Designing a minibinder against a Zavarzinia exonuclease

The target is an exonuclease from Zavarzinia: MKYLALDVETAAAMPWSVCQIGVVGFDAVGETEAFGTLVQPGCVFAPFNIRIHGIDDDRVAGAPDFVTAFSALAPRLDGAIVVSHTFFDRGALTAACERFGADMPDCLWLDSVRIARRAWPGLAGGYRLANLARHLGIRFRHHDATEDARTCGLIVHHALRETGLDLQGMVRALGR

The starting binder has 64 residues: ELEFKAKIYKEGEKVIMIVTGYDEDGNVASLSRYDMMGYDDMVEEAEDIEEDVKVRYEIIDLDQ

This is the structural model for those sequences.
């Protein structure tokens, strides 16, 4: 049973301003694939967003626009179980699809924060990506979409082991 | 280059973050407004941001 961990970075405060997408696939054994792309966000970069992730106009100059980038990705998501750390990323992709004229694939979204709360109730320091990574001994550099997606996927992998649930069991536990 | 300060306003379930960037002379050079998802998510994100980048934040609870 496999899932796709997904993360996006945004160029500005508008959720649709996607400038990077990262996807990392997992099965019961571990990571199976990784894919990342920069995206032209269709707006001016806010300086604060640049400070967070280091992506600016120069870095996206050769990147595809959202429709081109997401059309290449969307078939991989169709029919899949997709996990993100909060539902922000689903909201960002939904907003970008609406703004730029693309279709959201038909997939099941799971929130890795909810999964982590189930696996480790009352975790000291909370459930932010960095704290979970530190708790689990996962090394990562925050604010790169592929690395954040990988970390998200590893958290879910560990949570399934911690709870003794397979992926379908976790889906039933959260989705119902 | 820019130094950022964030003010996070909470009123019930509504959470807004205002980020002000200052140039080397202390003048305001940027201003951004982010609608946040909720207080717990906002605190977690602000703590990650403060640890990873040079930004100071202040939480202003309008319900108090």
């Amino acid at each position: 049973m496999k899932y796709l961990a997904l993360d996006v970075e945004t160029a500005a405060a508008m959720p649709w301003s996607v400038c990077q997408i990262g996807v990392v696939g997992f099965d019961a054994v571990g990571e199976t694939e990784a894919f990342g792309t920069l995206v032209q966000p269709g707006c001016v970069f806010a300086p604060f967003n640049i400070r967070i992730h280091g992506i600016d106009d120069d870095r996206v100059a050769g990147a595809p626009d959202f429709v081109t980038a997401f059309s290449a990705l969307a078939p991989r998501l169709d029919g899949a179980i997709v996990v993100s750390h909060t539902f922000f990323d689903r909201g960002a992709l939904t907003a970008a699809c609406e703004r730029f004229g693309a279709d959201m694939p038909d997939c099941l979204w799971l929130d890795s924060v909810r999964i982590a709360r189930r696996a480790w109730p009352g975790l000291a320091g909370g459930y932010r990506l960095a704290n979970l990574a530190r708790h689990l001994g996962i090394r990562f550099r925050h604010h790169d979409a592929t690395e954040d997606a990988r970390t998200c996927g590893l958290i879910v992998h560990h949570a399934l082991r911690e709870t003794g649930l397979d992926l379908q069991g976790m889906v039933r536990a959260l989705g119902r | 280059e820019l130094e950022f300060k964030a003010k996070i306003y909470k009123e019930g379930e509504k959470v807004i973050m205002i980020v002000t960037g200052y140039d080397e002379d202390g003048n305001v050079a940027s201003l951004s407004r982010y609608d946040m998802m909720g207080y717990d998510d906002m605190v977690e994100e602000a703590e990650d941001i403060e640890e990873d980048v040079k930004v100071r934040y202040e939480i202003i609870d309008l319900d108090q």

All structures and changes in binding described here are computed predictions, not laboratory measurements.

1. The first candidate makes R33Q/Y34F in strand 3 of the starting binder. R33 only grazes the target's A13, while Y34 rests against target residues A13, F48 and N49 and hydrogen-bonds to N49. The pair ranks worse, so the starting design remains the current lead. Q33 still grazes A13, and F34 keeps A13 and F48 but loses N49. Either mutation could be responsible.

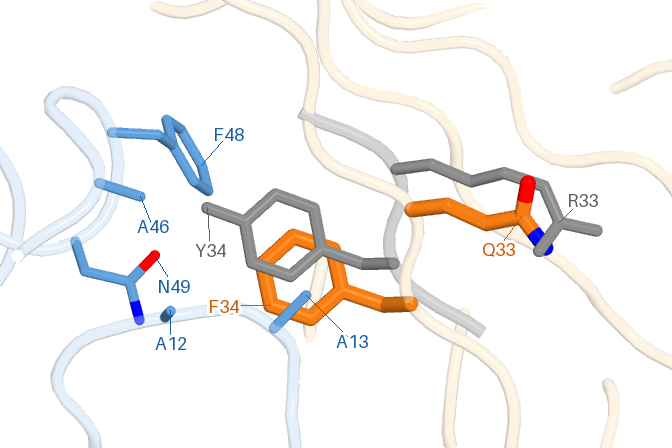
Y34F and R33Q near target A13, F48 and N49, with old side chains gray, new ones orange and target residues blue. Each close-up shows one of several predicted models, with close polar atoms joined by dashes; a bond that most other predictions lack is treated as absent in the text.

2. Y34F/E50L combines the same strand mutation with one in helix 1, where E50 has no consistent target contact. This candidate is a better predicted binder and becomes the current lead. F34 again loses the target's N49, but L50 now meets target F48. The pose shifts: binder V55 leaves F48, Y39 reaches target F88, and D40 pairs with target R114 while approaching the like-charged D111. Since both candidates contain F34, extra nonpolar cover from L50 is a plausible advantage, although they also differ at position 33.

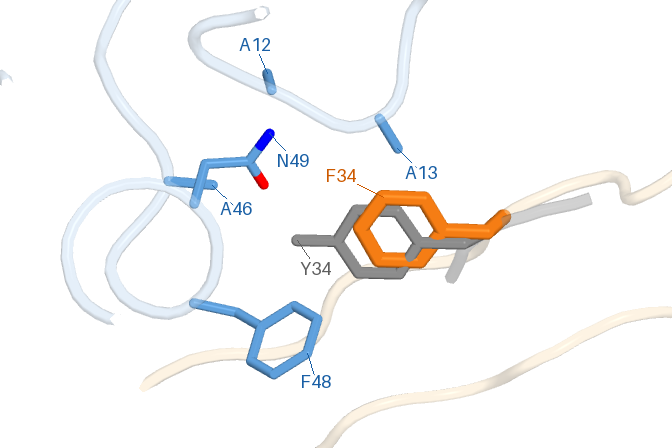
Y34F beside target A13, F48 and N49.

3. D52E/V53L lengthens two helix side chains. D52 hydrogen-bonds to the target's H142 and H143, and V53 touches its F48 and I52. The candidate ranks better, and both mutations are carried forward. E52 keeps the H143 bond, while L53 adds target R51. Binder D41, M42 and E45 gain contacts with target R117, F88 and R128, respectively, as those just made by Y39 and D40 disappear. Longer side chains may seat the helix better, but neither is tested alone.

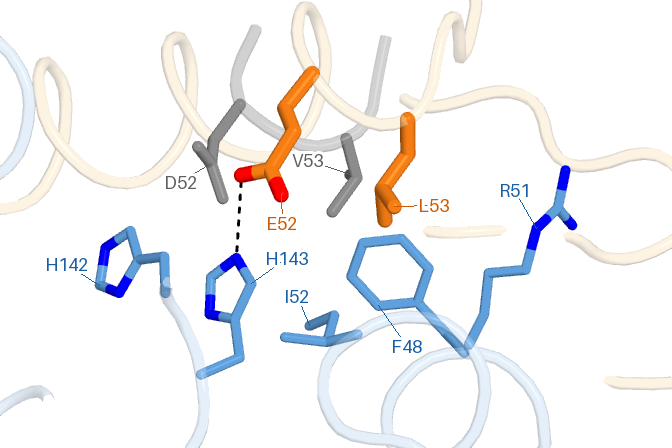
V53L and D52E with target F48, R51, I52, H142 and H143.

4. F4W/F34I changes two binder phenylalanines. F4, in strand 1, lies against target P47, F48 and R51, and F34 against A13 and F48. The result ranks far worse, and no reliable binding pose emerges. Tryptophan may be too bulky, or isoleucine may be a poor substitute for a flat ring.

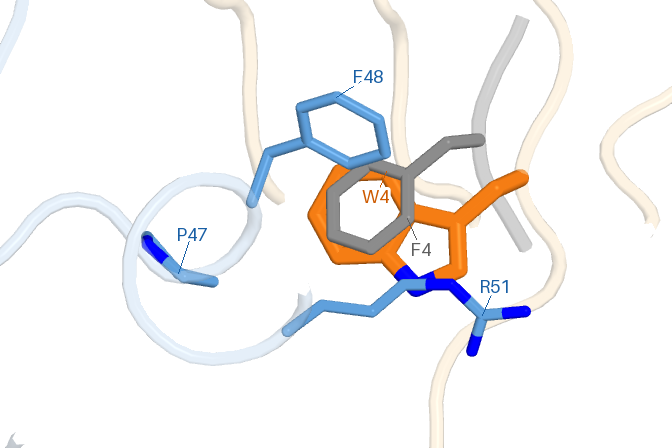
F4W beside target P47, F48 and R51.

5. F4M/F34I replaces the same two rings around the target's F48, this time with flexible methionine at position 4. It is a much poorer predicted binder, again without a dependable pose. Tryptophan's bulk cannot explain both results, so suspicion falls on the shared F34I, though losing F4 may also matter.

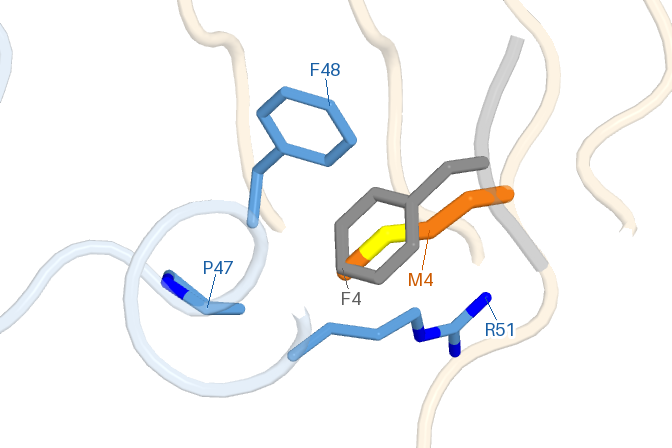
F4M with target P47, F48 and R51.

6. M17I/E52K alters strand 2, where M17 brushes target F48, and the helix, where E52 hydrogen-bonds to target H143. The candidate ranks far worse and cannot be placed with confidence. Lysine reverses the charge and cannot accept a hydrogen bond from histidine, a possible cause, but M17I may contribute.

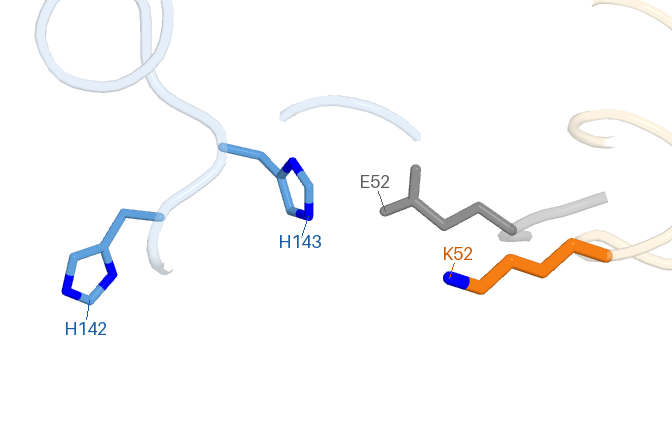
E52K near target H142 and H143.

7. M36F changes a binder loop residue that has no lasting contact with the target. It is a poorer predicted binder. F36 finds no partner either, yet the pose moves. Binder F34 trades target A13 for N49 and I52, L2 loses its backbone hydrogen bond to target R51, and D41 loses its salt bridge to target R117. The cost therefore appears to be indirect.

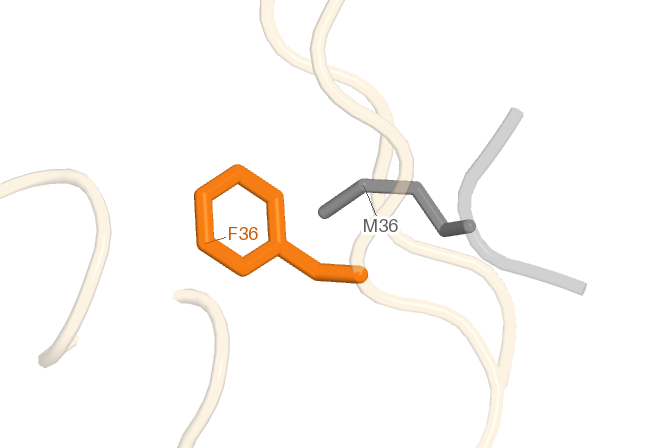
M36F, with no target residue close enough to draw.

8. F34Y/L53V restores two starting residues. In the current lead, F34 touches target A13 and F48, and L53 touches F48, R51 and I52. The ranking is about the same, and the current lead is kept. Y34 regains its hydrogen bond to target N49, while V53 keeps the leucine's partners and adds a backbone bond to R51. Binder L2 loses its own bond to R51 and M42 leaves target F88, so gains and losses may cancel.

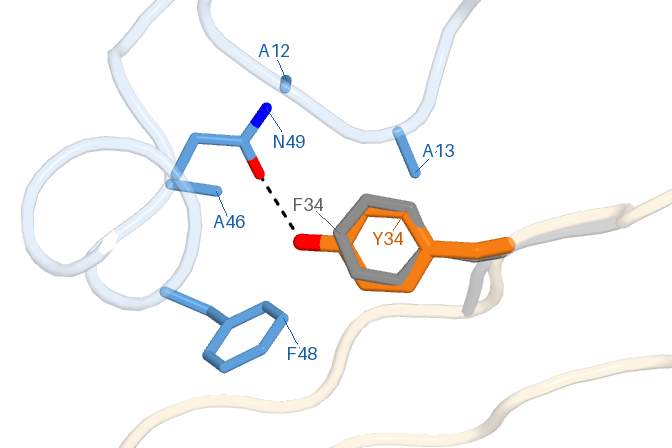
F34Y beside target A13, F48 and N49.

9. F4A/I49L removes the ring that meets target P47, F48 and R51, and reshapes a helix residue lying against target I52 and H143. This is a far poorer predicted binder, with no trustworthy pose. Losing the large F4 surface seems the likelier cause, although the altered branching at position 49 cannot be excluded.

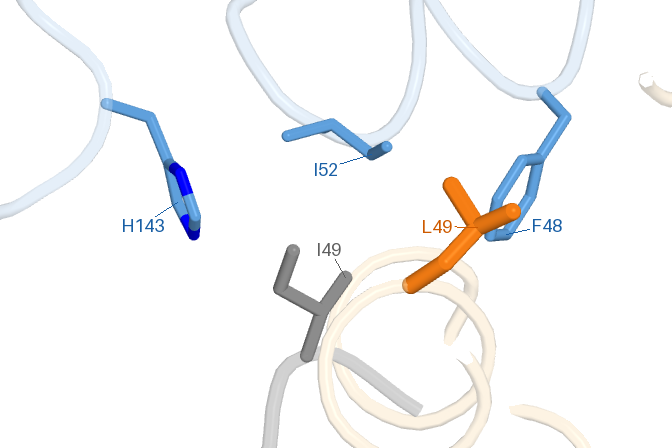
I49L laid onto the earlier design's pose, with target F48, I52 and H143.

10. F34M, on its own, replaces the ring that contacts target A13 and F48. It ranks far worse. M34 still reaches F48 but loses A13. This single mutation suggests that nonpolar character is not enough here, and that the site prefers the broad, rigid ring shared by phenylalanine and tyrosine.

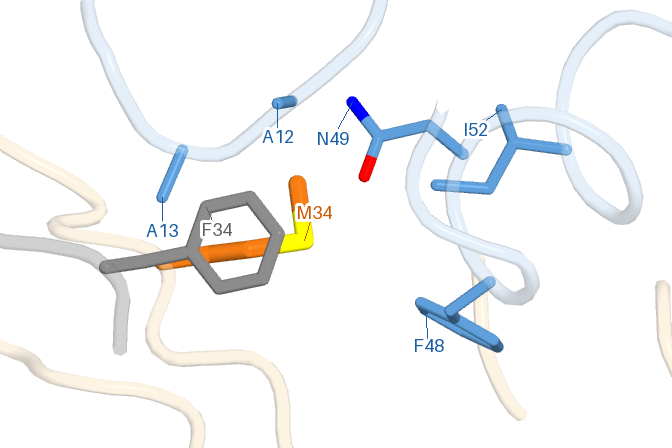
F34M among target A13, F48, N49 and I52.

11. V19W/D41Q enlarges a strand 2 valine that touches target F48 and neutralizes a helix aspartate. D41 sits against target V113, near the like-charged D111, and forms a salt bridge with R117. The candidate ranks far worse, and its placement is uncertain. Crowding at F48, loss of the salt bridge, or both could account for this.

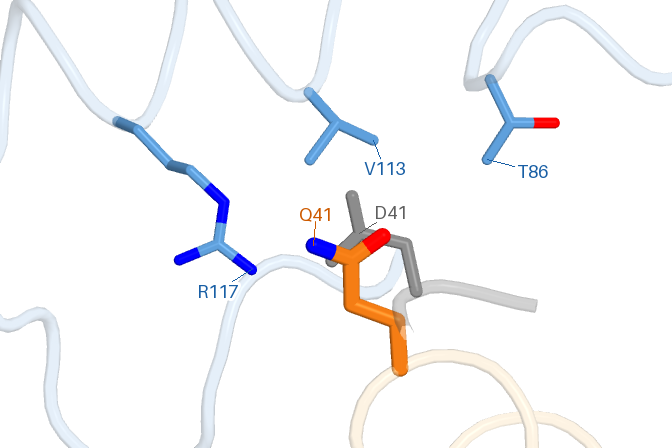
D41Q near target T86, V113 and R117.

12. F34H/D41G alters both the ring against target A13 and F48 and the aspartate against target V113 and R117. The result is a much poorer predicted binder. H34 retains only A13, G41 makes no regular contact, and binder E45 loses target R128 and L129. A polar ring probably suits F48 less well, and glycine may loosen the helix as well as remove the salt bridge.

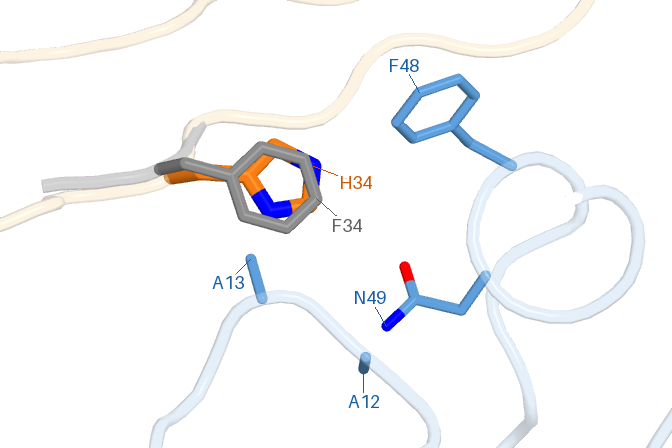
F34H beside target A13, F48 and N49.

13. F34V/D41N revisits those positions, removing the ring beside target F48 and the charge facing target R117. It ranks far worse, with no well-defined pose. The outcome fits a need for a large aromatic residue at position 34, but says little about D41 separately.

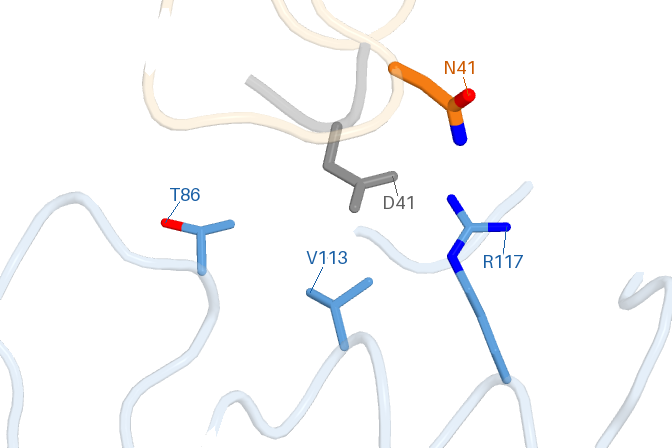
D41N with target T86, V113 and R117.

14. D48E adds a methylene group to a helix residue that rests against target R128 and forms a salt bridge with it. The candidate is a far poorer predicted binder. E48 still touches R128 but loses the bridge, while binder M42 and E45 no longer lie against target F88 and R128, respectively. The charge is unchanged, so the extra length probably disturbs the seating of the helix.

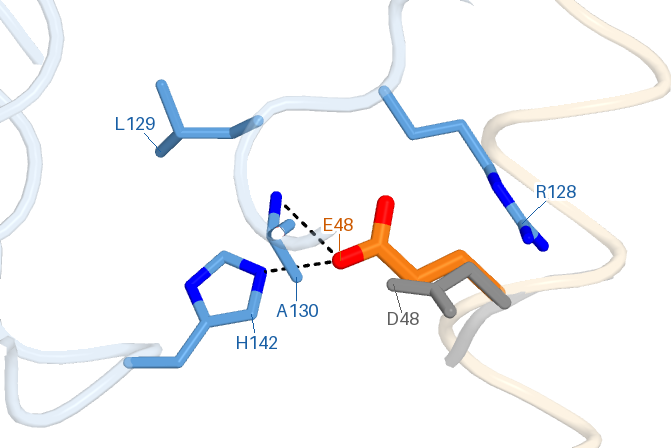
D48E among target R128, L129, A130 and H142.

15. L31E puts a charge on strand 3, where L31 has no persistent target contact. It ranks better and becomes the current lead. E31 does not engage the target either, although binder Y39 now touches target F87. The contacts offer no direct explanation for the gain.

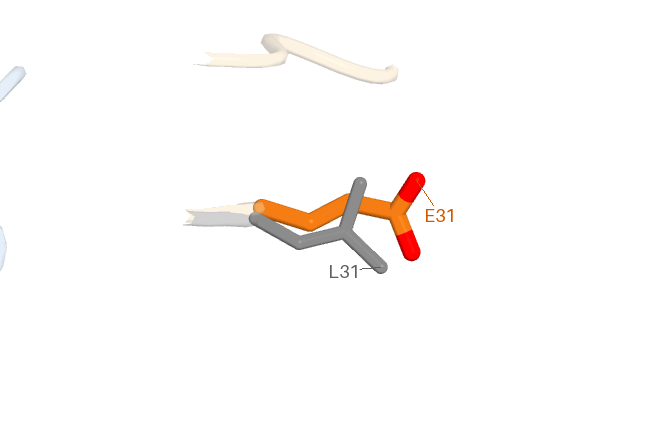
L31E, with no target residue near enough to show.

16. L50V/E52D shortens two helix residues: L50, against target F48, and E52, which in the current lead hydrogen-bonds to target H142 and H143. The pair ranks far worse. V50 loses F48, though binder I49 now meets it, and D52 only skims target R128 and H142. Reach seems to matter, but the two effects cannot be separated.

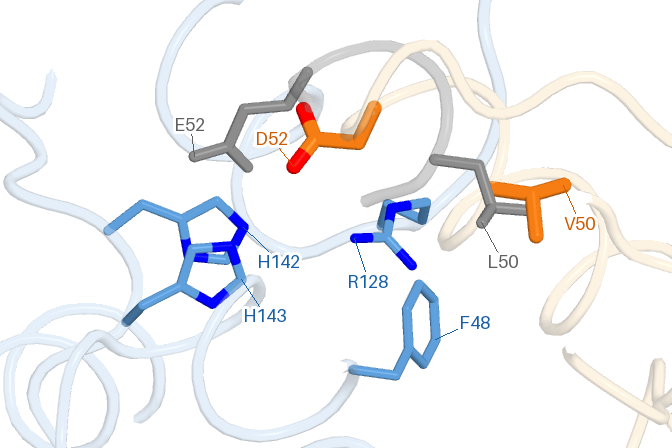
E52D and L50V with target F48, R128, H142 and H143.

17. M17L replaces the strand 2 methionine that lightly touches target F48. It is a poorer predicted binder. L17 makes no sustained contact, binder E45 loses target R128 and L129, and I49 loses target H143. Methionine may help to position the helix from within the binder.

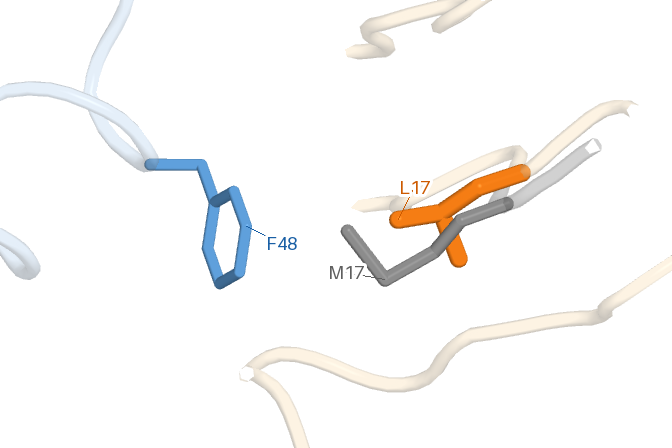
M17L near target F48.

18. D48S replaces the helix aspartate paired with target R128 by a small neutral residue. The ranking is essentially unchanged, and the mutation is not kept. S48 touches R128 without a salt bridge, and binder Y39 leaves target F87. Taken with D48E, this suggests that small size matters more than charge at position 48.

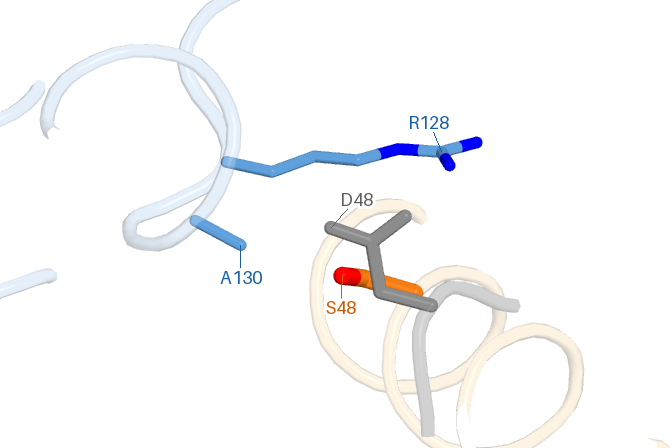
D48S beside target R128 and A130.

The best design is candidate 15, which carries L31E/Y34F/E50L/D52E/V53L. It ranks far better than the start and has a confidently predicted interface.

Its sequence is: ELEFKAKIYKEGEKVIMIVTGYDEDGNVASESRFDMMGYDDMVEEAEDILEELKVRYEIIDLDQ

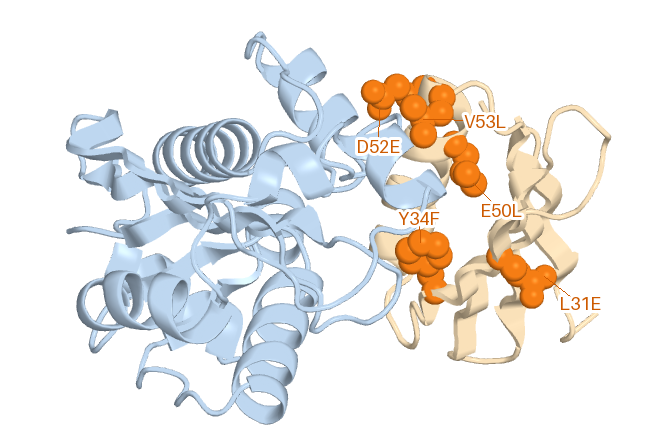
The final complex, with the target pale blue, the binder pale orange and side chains that differ from the start as orange spheres.

The predictions favor a nonpolar enclosure for the target's F48, built from binder F4, V19, F34, L50 and L53. Position 34 has the clearest preference, for phenylalanine or tyrosine. Methionine there ranks far worse, as does every candidate with isoleucine, valine or histidine. F4, V19 and I49 are best retained, though they are changed only in combinations.

Along the binder's helix, the favored pattern is aspartate at 41 facing target R117, glutamate at 45 by target H85, R128 and L129, a short aspartate or serine at 48 beside R128, and glutamate at 52 reaching target H142 and H143. Of these, only position 48 is tested alone. Outside the main contacts, the predictions prefer glutamate at 31 and methionine at 17 and 36. They argue against lengthening residue 48, shortening 50 and 52 together, or giving up the aromatic rings around the target's F48.